Scientist: How does a small helical protein hold a surface that is greasy in one patch and charged in the next? The target here is a glyoxalase from Balneolaceae. The face in question is mostly β-strand, with methionines and tryptophans exposed beside arginines and acids. Grease wants to be covered, but a charge buried without a partner is costly. The binder is a 92-residue minibinder made of helices.

Target sequence: MSVKRIVPNIESETPQKSIAFYEEFIGLKIAMDMDWIITFISERNPTSQISVIRHDGSDVPHPDVSIEVDNVDQMFAKAKKQNIKIVYPITDEPWGVRRFFVSDPNGKIINILSHLE
Starting binder sequence: SKELRKRVVKNVLNYFNKISKHMTDEERKDLKKAVKKFVKDVRSGKVSIAEAVKRFLKAIDASAKSKKKYFKKMRHFLKQKMINTDPAELKQ

The predicted pose of the binder on its target:
Amino acid sequence: MSVKRIVPNIESETPQKSIAFYEEFIGLKIAMDMDWIITFISERNPTSQISVIRHDGSDVPHPDVSIEVDNVDQMFAKAKKQNIKIVYPITDEPWGVRRFFVSDPNGKIINILSHLE
Amino acid sequence: SKELRKRVVKNVLNYFNKISKHMTDEERKDLKKAVKKFVKDVRSGKVSIAEAVKRFLKAIDASAKSKKKYFKKMRHFLKQKMINTDPAELKQ
């Protein structure tokens, strides 16, 4: 079991206002801009990513951090065994991601995911 | 990848079929047109999945029915389900 990618998710009503900060000041590059989510990456280290996301009022909670692992089902079994608070049930998402959310000891929502292939 | 494109098409069609049972005939007709175009774009391989999704969202947003319940549900489905997909996966 290994962690493959860690992505902070910054909540913003206007993700576009963050572009100058993350591109010009920090030096990241836009990898994806869907208007409601902008993902910035380090060109040299592409797994170093940050997302800026507008939450649209759905009942899916905003995840503060996304952590990609190589086996989300092992993590889910571990979470249940250790009574970790699950706040979004394990779900196959349409874009080839299987994920669940937990609450960490600080009250932060952690999205734990794997890509399906 | 071909497998991701097949999965994306299958999941969007399944969700459309699920919600379409509850729509009016006019809502179903309009949303189905946008879904068909999305499926064609994804299957063609000529545009990225991310671009196909942008086009689909733009079509949904341009509809006179954009604020109707089932158009909102499709929009939320697309938006909420793409969070934290690695961009490299969507450019295939």

Colleague: On the target, the greasy part is Met32, Met34, Trp36, Pro94 and Trp95, and the charged part includes Arg5, Asp56, Arg99 and Glu117. The binder covers them mainly with helix 4, helped by helices 1, 3 and 5. Keep in mind that every structure and every ranking we discuss is a model's prediction; no assay has tested any of it.

Scientist: Start with helix 1. If p.Tyr15Met went into the binder, would the complex with the target be more or less stable?

Colleague: About equally stable, by prediction. Neither Tyr15 nor Met15 makes a steady contact with the target, which probably explains the small effect. Elsewhere, the binder's His76 gains a hydrogen bond to the backbone of target Asp56, without a visible payoff. The starting design stays the running best, with Tyr15.

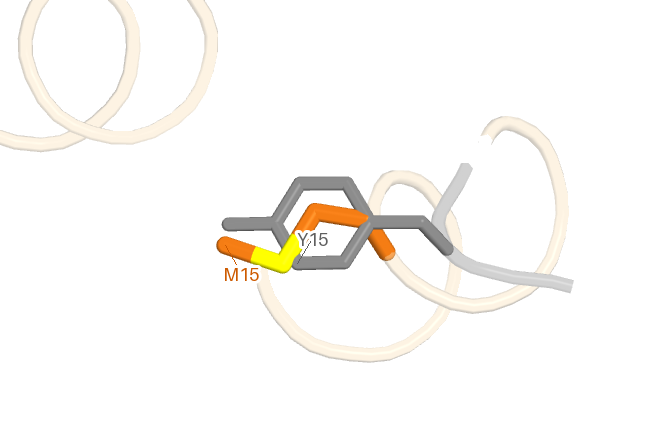
Close-up of p.Tyr15Met, with the old side chain in gray and the new one in orange; no target residue is close enough to be drawn. Each close-up shows one of several predicted models, with close polar atoms joined by dashes; a bond that most other predictions lack is treated as absent in the text.

Scientist: Any binding benefit from p.Leu90Ile, on helix 5?

Colleague: No predicted benefit, and no harm. Leu90 rests against target Met32, and Ile90 does the same; the two side chains are equally greasy and the same size. A few contacts from binder Arg7, Phe38 and Val53 to target Leu116 and Trp95 drop out, yet the ranking hardly moves. Leu90 stays.

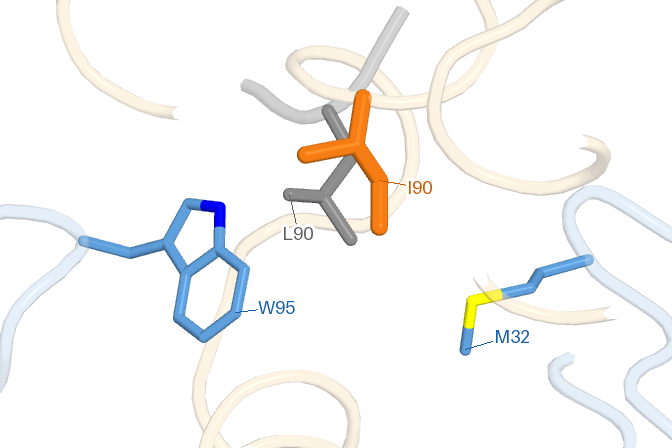
Close-up of p.Leu90Ile, old side chain gray and new one orange, with target residues Met32 and Trp95 in blue.

Scientist: p.Leu78Gln, on helix 4: keep or toss, binding-wise?

Colleague: Toss; predicted binding worsens. Leu78 lies against target Trp95 and also hydrogen-bonds to it through its own backbone. With Gln78 the model doesn't settle on a placement, so there are no new contacts to read. A likely reason is that a polar amide replaces grease against a large aromatic ring. The starting design is still the running best.

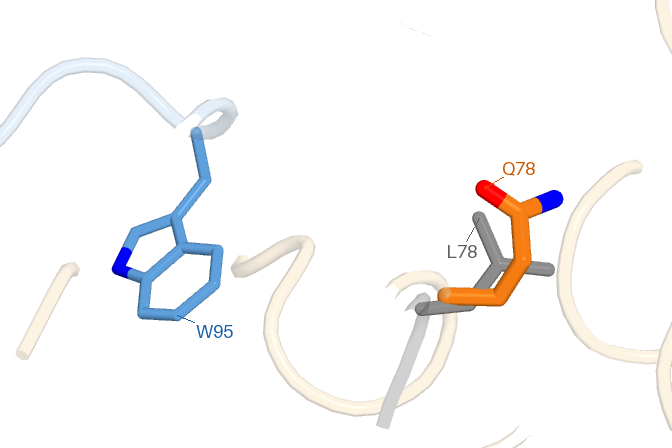
Close-up of p.Leu78Gln, old side chain gray and new one orange, with target residue Trp95 in blue.

Scientist: Now two changes together, p.Leu4Gln on helix 1 and p.Met82Leu on helix 4. Is that variant a gain or a loss for binding, in your view?

Colleague: Seemingly a gain, and a large one, as modelled. Leu4 only grazes target Trp95 and Gly96, and Gln4 touches nothing steadily. Met82 covers target Met34, Trp36 and Trp95; Leu82 covers Met32, Met34 and Trp36. The whole binder shifts, bringing its Tyr15 onto target Pro94 and its Asn11 and His76 onto Trp95, while Arg7 and Val8 lose their contacts. Nothing separates the two changes, so neither earns the credit alone. Both are carried forward in the new running best.

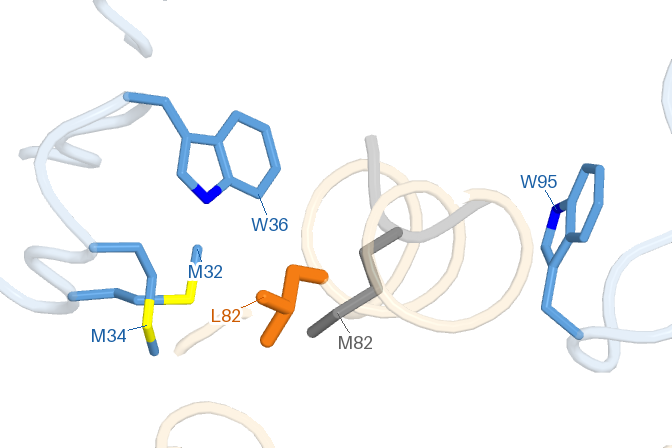
Close-up of p.Met82Leu, old side chain gray and new one orange, with target residues Met32, Met34, Trp36 and Trp95 in blue.

Scientist: What does the pair p.Tyr15Asp and p.Phe77Thr do to the binder's affinity for the target?

Colleague: Lowers it sharply, by prediction. In the running best, Tyr15 now lies on target Pro94, and Phe77, on helix 4, covers Pro94 and Trp95. Neither replacement gets a trustworthy placement. Two aromatic rings leave a greasy patch at once, one for a charge and one for a small polar group, which may be the trouble. Their shares can't be split. Both aromatics stay.

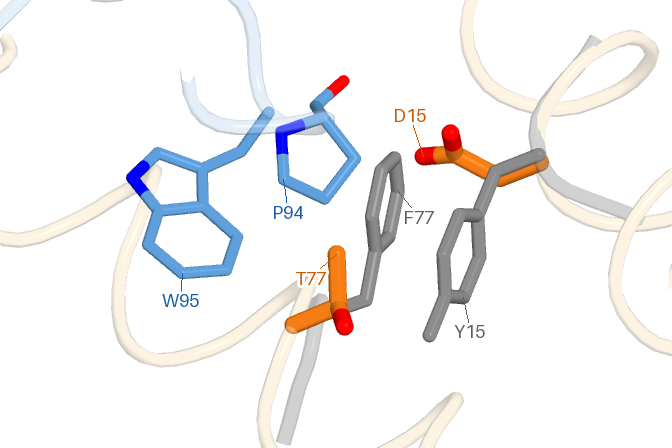
Close-up of p.Tyr15Asp and p.Phe77Thr, the variant laid onto the earlier design's pose, with target residues Pro94 and Trp95 in blue.

Scientist: If p.Lys54Glu on helix 3 and p.Lys81Arg on helix 4 went in together, would the complex be more or less stable?

Colleague: Much less stable, the model expects. Lys54 lies along target Met34. Lys81 covers Trp95 and hydrogen-bonds to that residue's backbone. The variant's interface is too uncertain to show what replaces those contacts. Arg81 keeps its positive charge, whereas Glu54 reverses one close to target Asp33, so repulsion there is a possible cause, though not an isolated one. Both lysines stay.

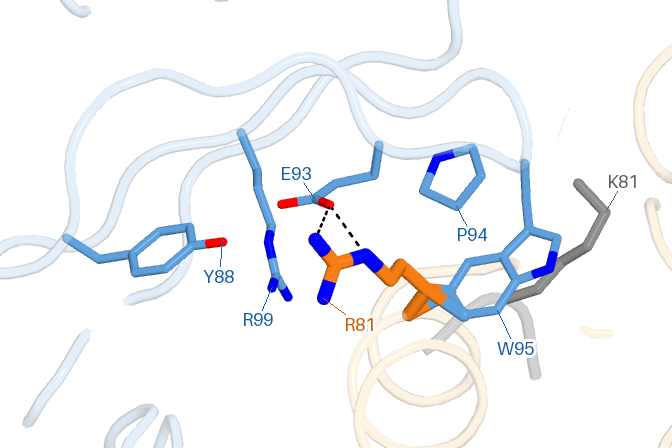
Close-up of p.Lys81Arg, old side chain gray and new one orange, with target residues Tyr88, Glu93, Pro94, Trp95 and Arg99 in blue.

Scientist: Any binding benefit from p.Gln80His, also on helix 4?

Colleague: None predicted. It's a serious liability. Gln80 lies against target Trp95 and hydrogen-bonds to target Arg99. His80 has no dependable position in the model. One possible reason is that histidine can carry a positive charge, which would be unwelcome beside an arginine. Gln80 stays.

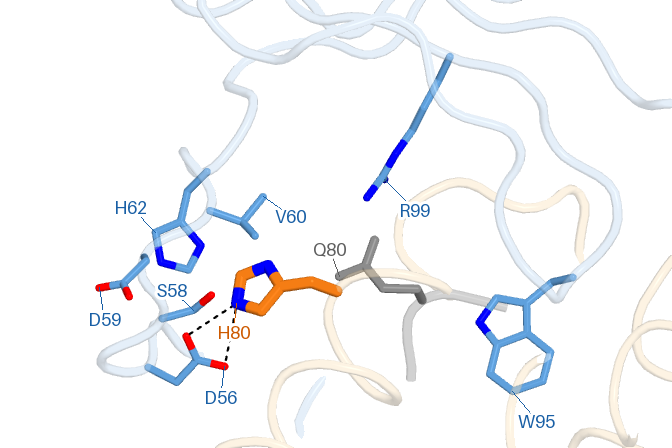
Close-up of p.Gln80His, old side chain gray and new one orange, with target residues Asp56, Ser58, Asp59, Val60, His62, Trp95 and Arg99 in blue.

Scientist: p.Thr85Asn, in the loop after helix 4: keep or toss?

Colleague: Toss; predicted binding worsens greatly. That is hard to account for, because Thr85 makes only marginal contact with target Arg5 and His115, and Asn85 is also small and polar. The variant's own interface is unclear, so the contacts don't explain the drop. Thr85 stays.

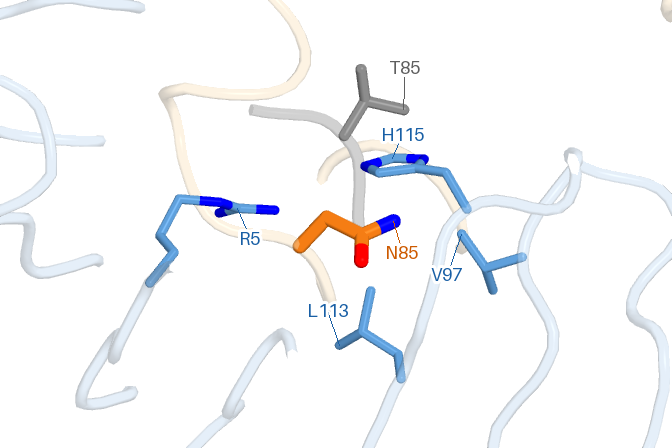
Close-up of p.Thr85Asn, the variant laid onto the earlier design's pose, with target residues Arg5, Val97, Leu113 and His115 in blue.

Scientist: Would you call the p.Ala50Gln variant, on helix 3, a gain or a loss for binding?

Colleague: Seemingly a gain, a plain one by prediction. Ala50 is too short to do more than brush target Met34. Gln50 lies across Met32 and Met34, and its side chain hydrogen-bonds to the backbone of target Ala31. Binder Asn11 gives up its contacts with Pro94 and Trp95, but the longer side chain's added reach seems to outweigh that. Gln50 joins the running best.

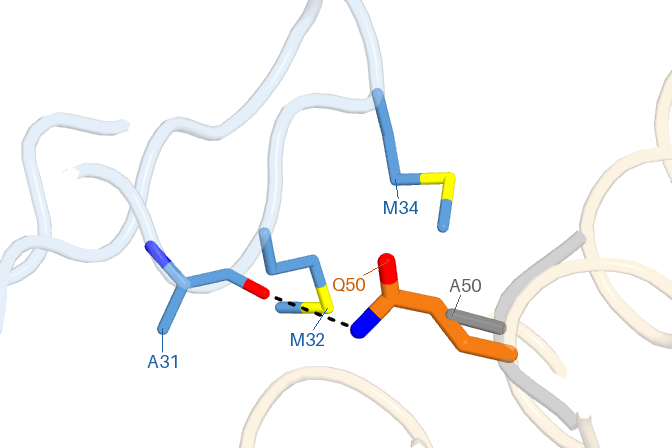
Close-up of p.Ala50Gln, old side chain gray and new one orange, with target residues Ala31, Met32 and Met34 in blue.

Scientist: What does p.Arg7Leu, back on helix 1, do to affinity?

Colleague: Lowers it a great deal, as computed. In the running best, Arg7 forms a salt bridge with target Glu117. Leu7 can't, and it only skims target Leu116. Losing that charge pair is the likeliest reason. Arg7 stays.

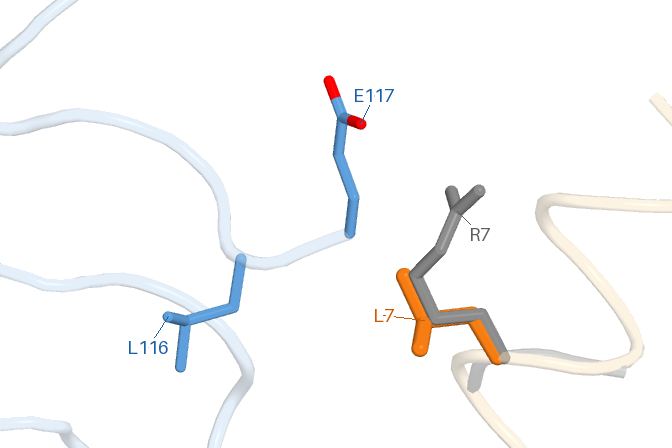
Close-up of p.Arg7Leu, old side chain gray and new one orange, with target residues Leu116 and Glu117 in blue.

Scientist: Take p.Gln80Leu on helix 4 with p.Lys91Met on helix 5. More stable or less?

Colleague: Far less stable, by prediction. Gln80 again gives up its hydrogen bond to target Arg99, which leucine cannot make. Lys91 lies on target Ala31, and what Met91 does is unresolved. The Gln80 loss fits the histidine result, but this pair doesn't show how much Lys91 matters. Both original residues stay.

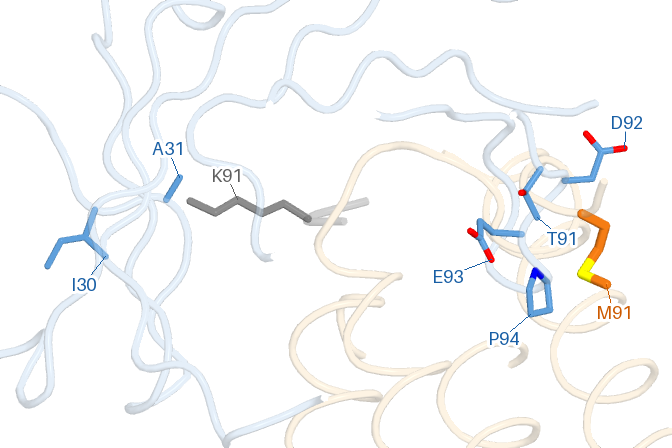
Close-up of p.Lys91Met, the variant laid onto the earlier design's pose, with target residues Ile30, Ala31, Thr91, Asp92, Glu93 and Pro94 in blue.

Scientist: Any binding benefit from p.Asn84Glu, near the end of helix 4?

Colleague: Yes, a plain predicted benefit. Asn84 hydrogen-bonds to target Asn111, and its backbone bonds to target Arg5. Glu84 keeps both and adds a salt bridge to Arg99, a hydrogen bond to Trp95, and packing on Val97, Arg99 and Leu113. Binder Lys81 loses its hydrogen bond to the Trp95 backbone, and Ile83 its contact with Ile53. Pairing a negative charge with Arg99 probably drives the gain. Glu84 is carried forward.

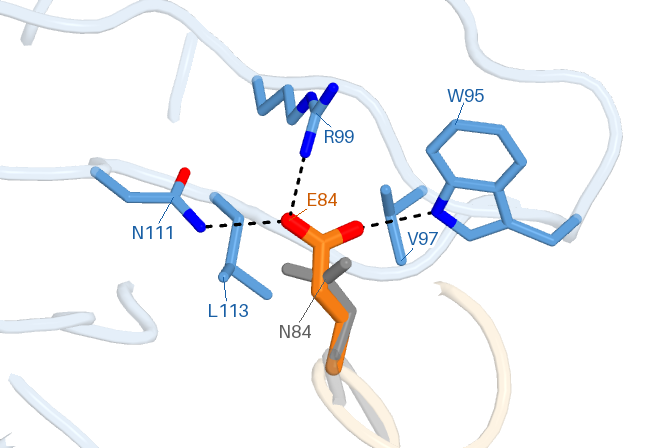
Close-up of p.Asn84Glu, old side chain gray and new one orange, with target residues Trp95, Val97, Arg99, Asn111 and Leu113 in blue.

Scientist: p.Ile83Val on helix 4 with p.Pro87Ala on helix 5: keep or toss?

Colleague: Toss; binding is predicted to be far weaker. Ile83 covers target Trp36, and Pro87 sits on Ala31 and Thr39. Both replacements are smaller, so lost greasy contact is a fair guess, but the model places neither reliably and the pair can't be separated. Ile83 and Pro87 stay.

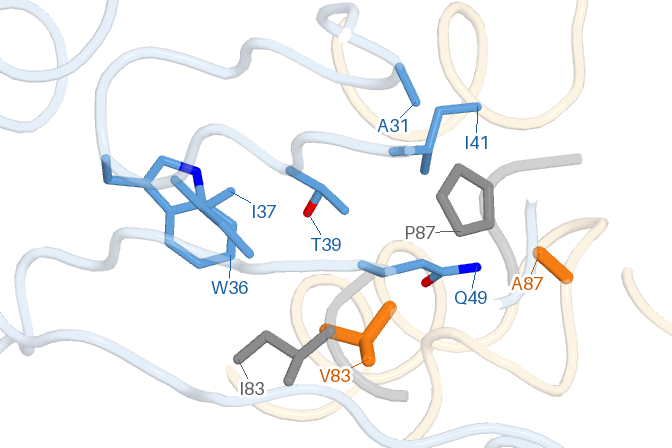
Close-up of p.Ile83Val and p.Pro87Ala, the variant laid onto the earlier design's pose, with target residues Ala31, Trp36, Ile37, Thr39, Ile41 and Gln49 in blue.

Scientist: And p.Tyr15His with p.Leu82Ser, a gain or a loss?

Colleague: Seemingly a loss, and a large one in the model. Tyr15 leaves target Pro94, and His15 finds no steady partner. Leu82 covers Met32, Met34 and Trp36, while Ser82 merely grazes Met34. The binder also takes up a different pose. Serine is probably too small and polar for this spot, though the histidine may share the blame. The running best is unchanged.

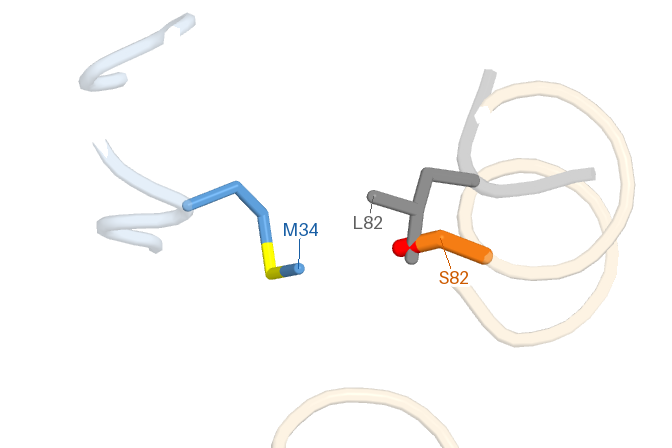
Close-up of p.Leu82Ser, the old binder laid onto the new pose, with target residue Met34 in blue.

Scientist: What does p.Tyr15Asp do to affinity when it comes with p.Leu82Phe?

Colleague: Lowers it severely, by prediction. Asp15 hardly reaches target Pro94. Phe82 still covers Met32 and Met34 but loses Trp36. New contacts appear from binder Val53, Leu57 and His76, yet Lys79 loses its salt bridge with target Asp56, and Glu84 its packing on Leu113. Those losses may outweigh the gains; which change causes them is open. Tyr15 and Leu82 stay.

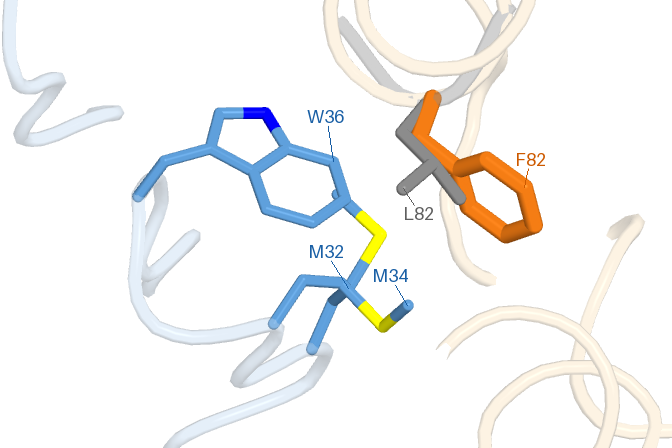
Close-up of p.Leu82Phe, old side chain gray and new one orange, with target residues Met32, Met34 and Trp36 in blue.

Scientist: If p.Lys79Phe went into helix 4, more stable or less?

Colleague: Much less stable, the model predicts. Lys79 does two jobs: it lies along target Trp36 and forms a salt bridge with Asp56. Phe79 might suit the tryptophan, but it has no charge to offer the aspartate, which likely hurts. Its actual placement is uncertain. Lys79 stays.

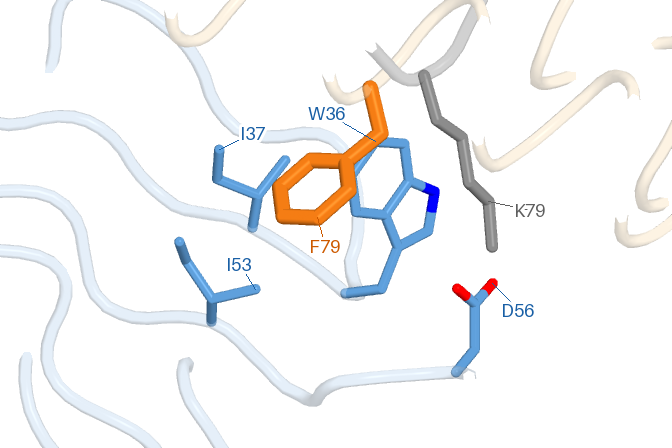
Close-up of p.Lys79Phe, old side chain gray and new one orange, with target residues Trp36, Ile37, Ile53 and Asp56 in blue.

Scientist: So which design comes out on top?

Colleague: The one carrying p.Leu4Gln, p.Met82Leu, p.Ala50Gln and p.Asn84Glu, predicted to bind far better than the start.

Final binder sequence: SKEQRKRVVKNVLNYFNKISKHMTDEERKDLKKAVKKFVKDVRSGKVSIQEAVKRFLKAIDASAKSKKKYFKKMRHFLKQKLIETDPAELKQ

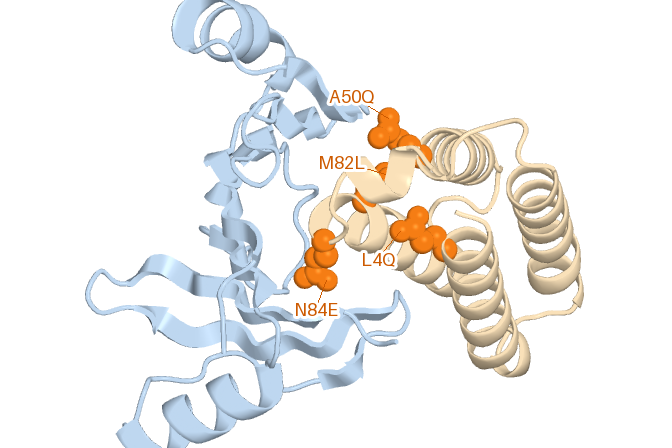
The whole final complex, target pale blue and binder pale orange, with the side chains that differ from the start as orange spheres.

Scientist: What, then, does this target want from a binder?

Colleague: The predictions favor a helix 4 that alternates grease and charge. Leu78 should stay greasy against Trp95. Leu82 suits the Met32, Met34 and Trp36 patch, where serine and phenylalanine fare badly, though only alongside changes at Tyr15. Position 80 wants glutamine, for Arg99 and Trp95; position 79 wants lysine, for Asp56 and Trp36; position 84 wants glutamate, for Arg99.

On helix 3, a long polar side chain at position 50 reaches Ala31 and covers the methionines. On helix 1, Arg7 looks worth keeping, although its salt bridge to Glu117 isn't among the final design's confident contacts. Tyr15 was replaceable before the binder shifted; since then, its losses have always come with a second change.

Phe77, Ile83, Pro87, Lys54, Lys81 and Lys91 all touch the target, but they were changed only in pairs, so keeping them is caution rather than proof. Avoid stripping grease from the methionines and tryptophans, or leaving Arg99 and Asp56 without partners. And be wary of Thr85: its change is predicted to be costly, for reasons the contacts don't reveal.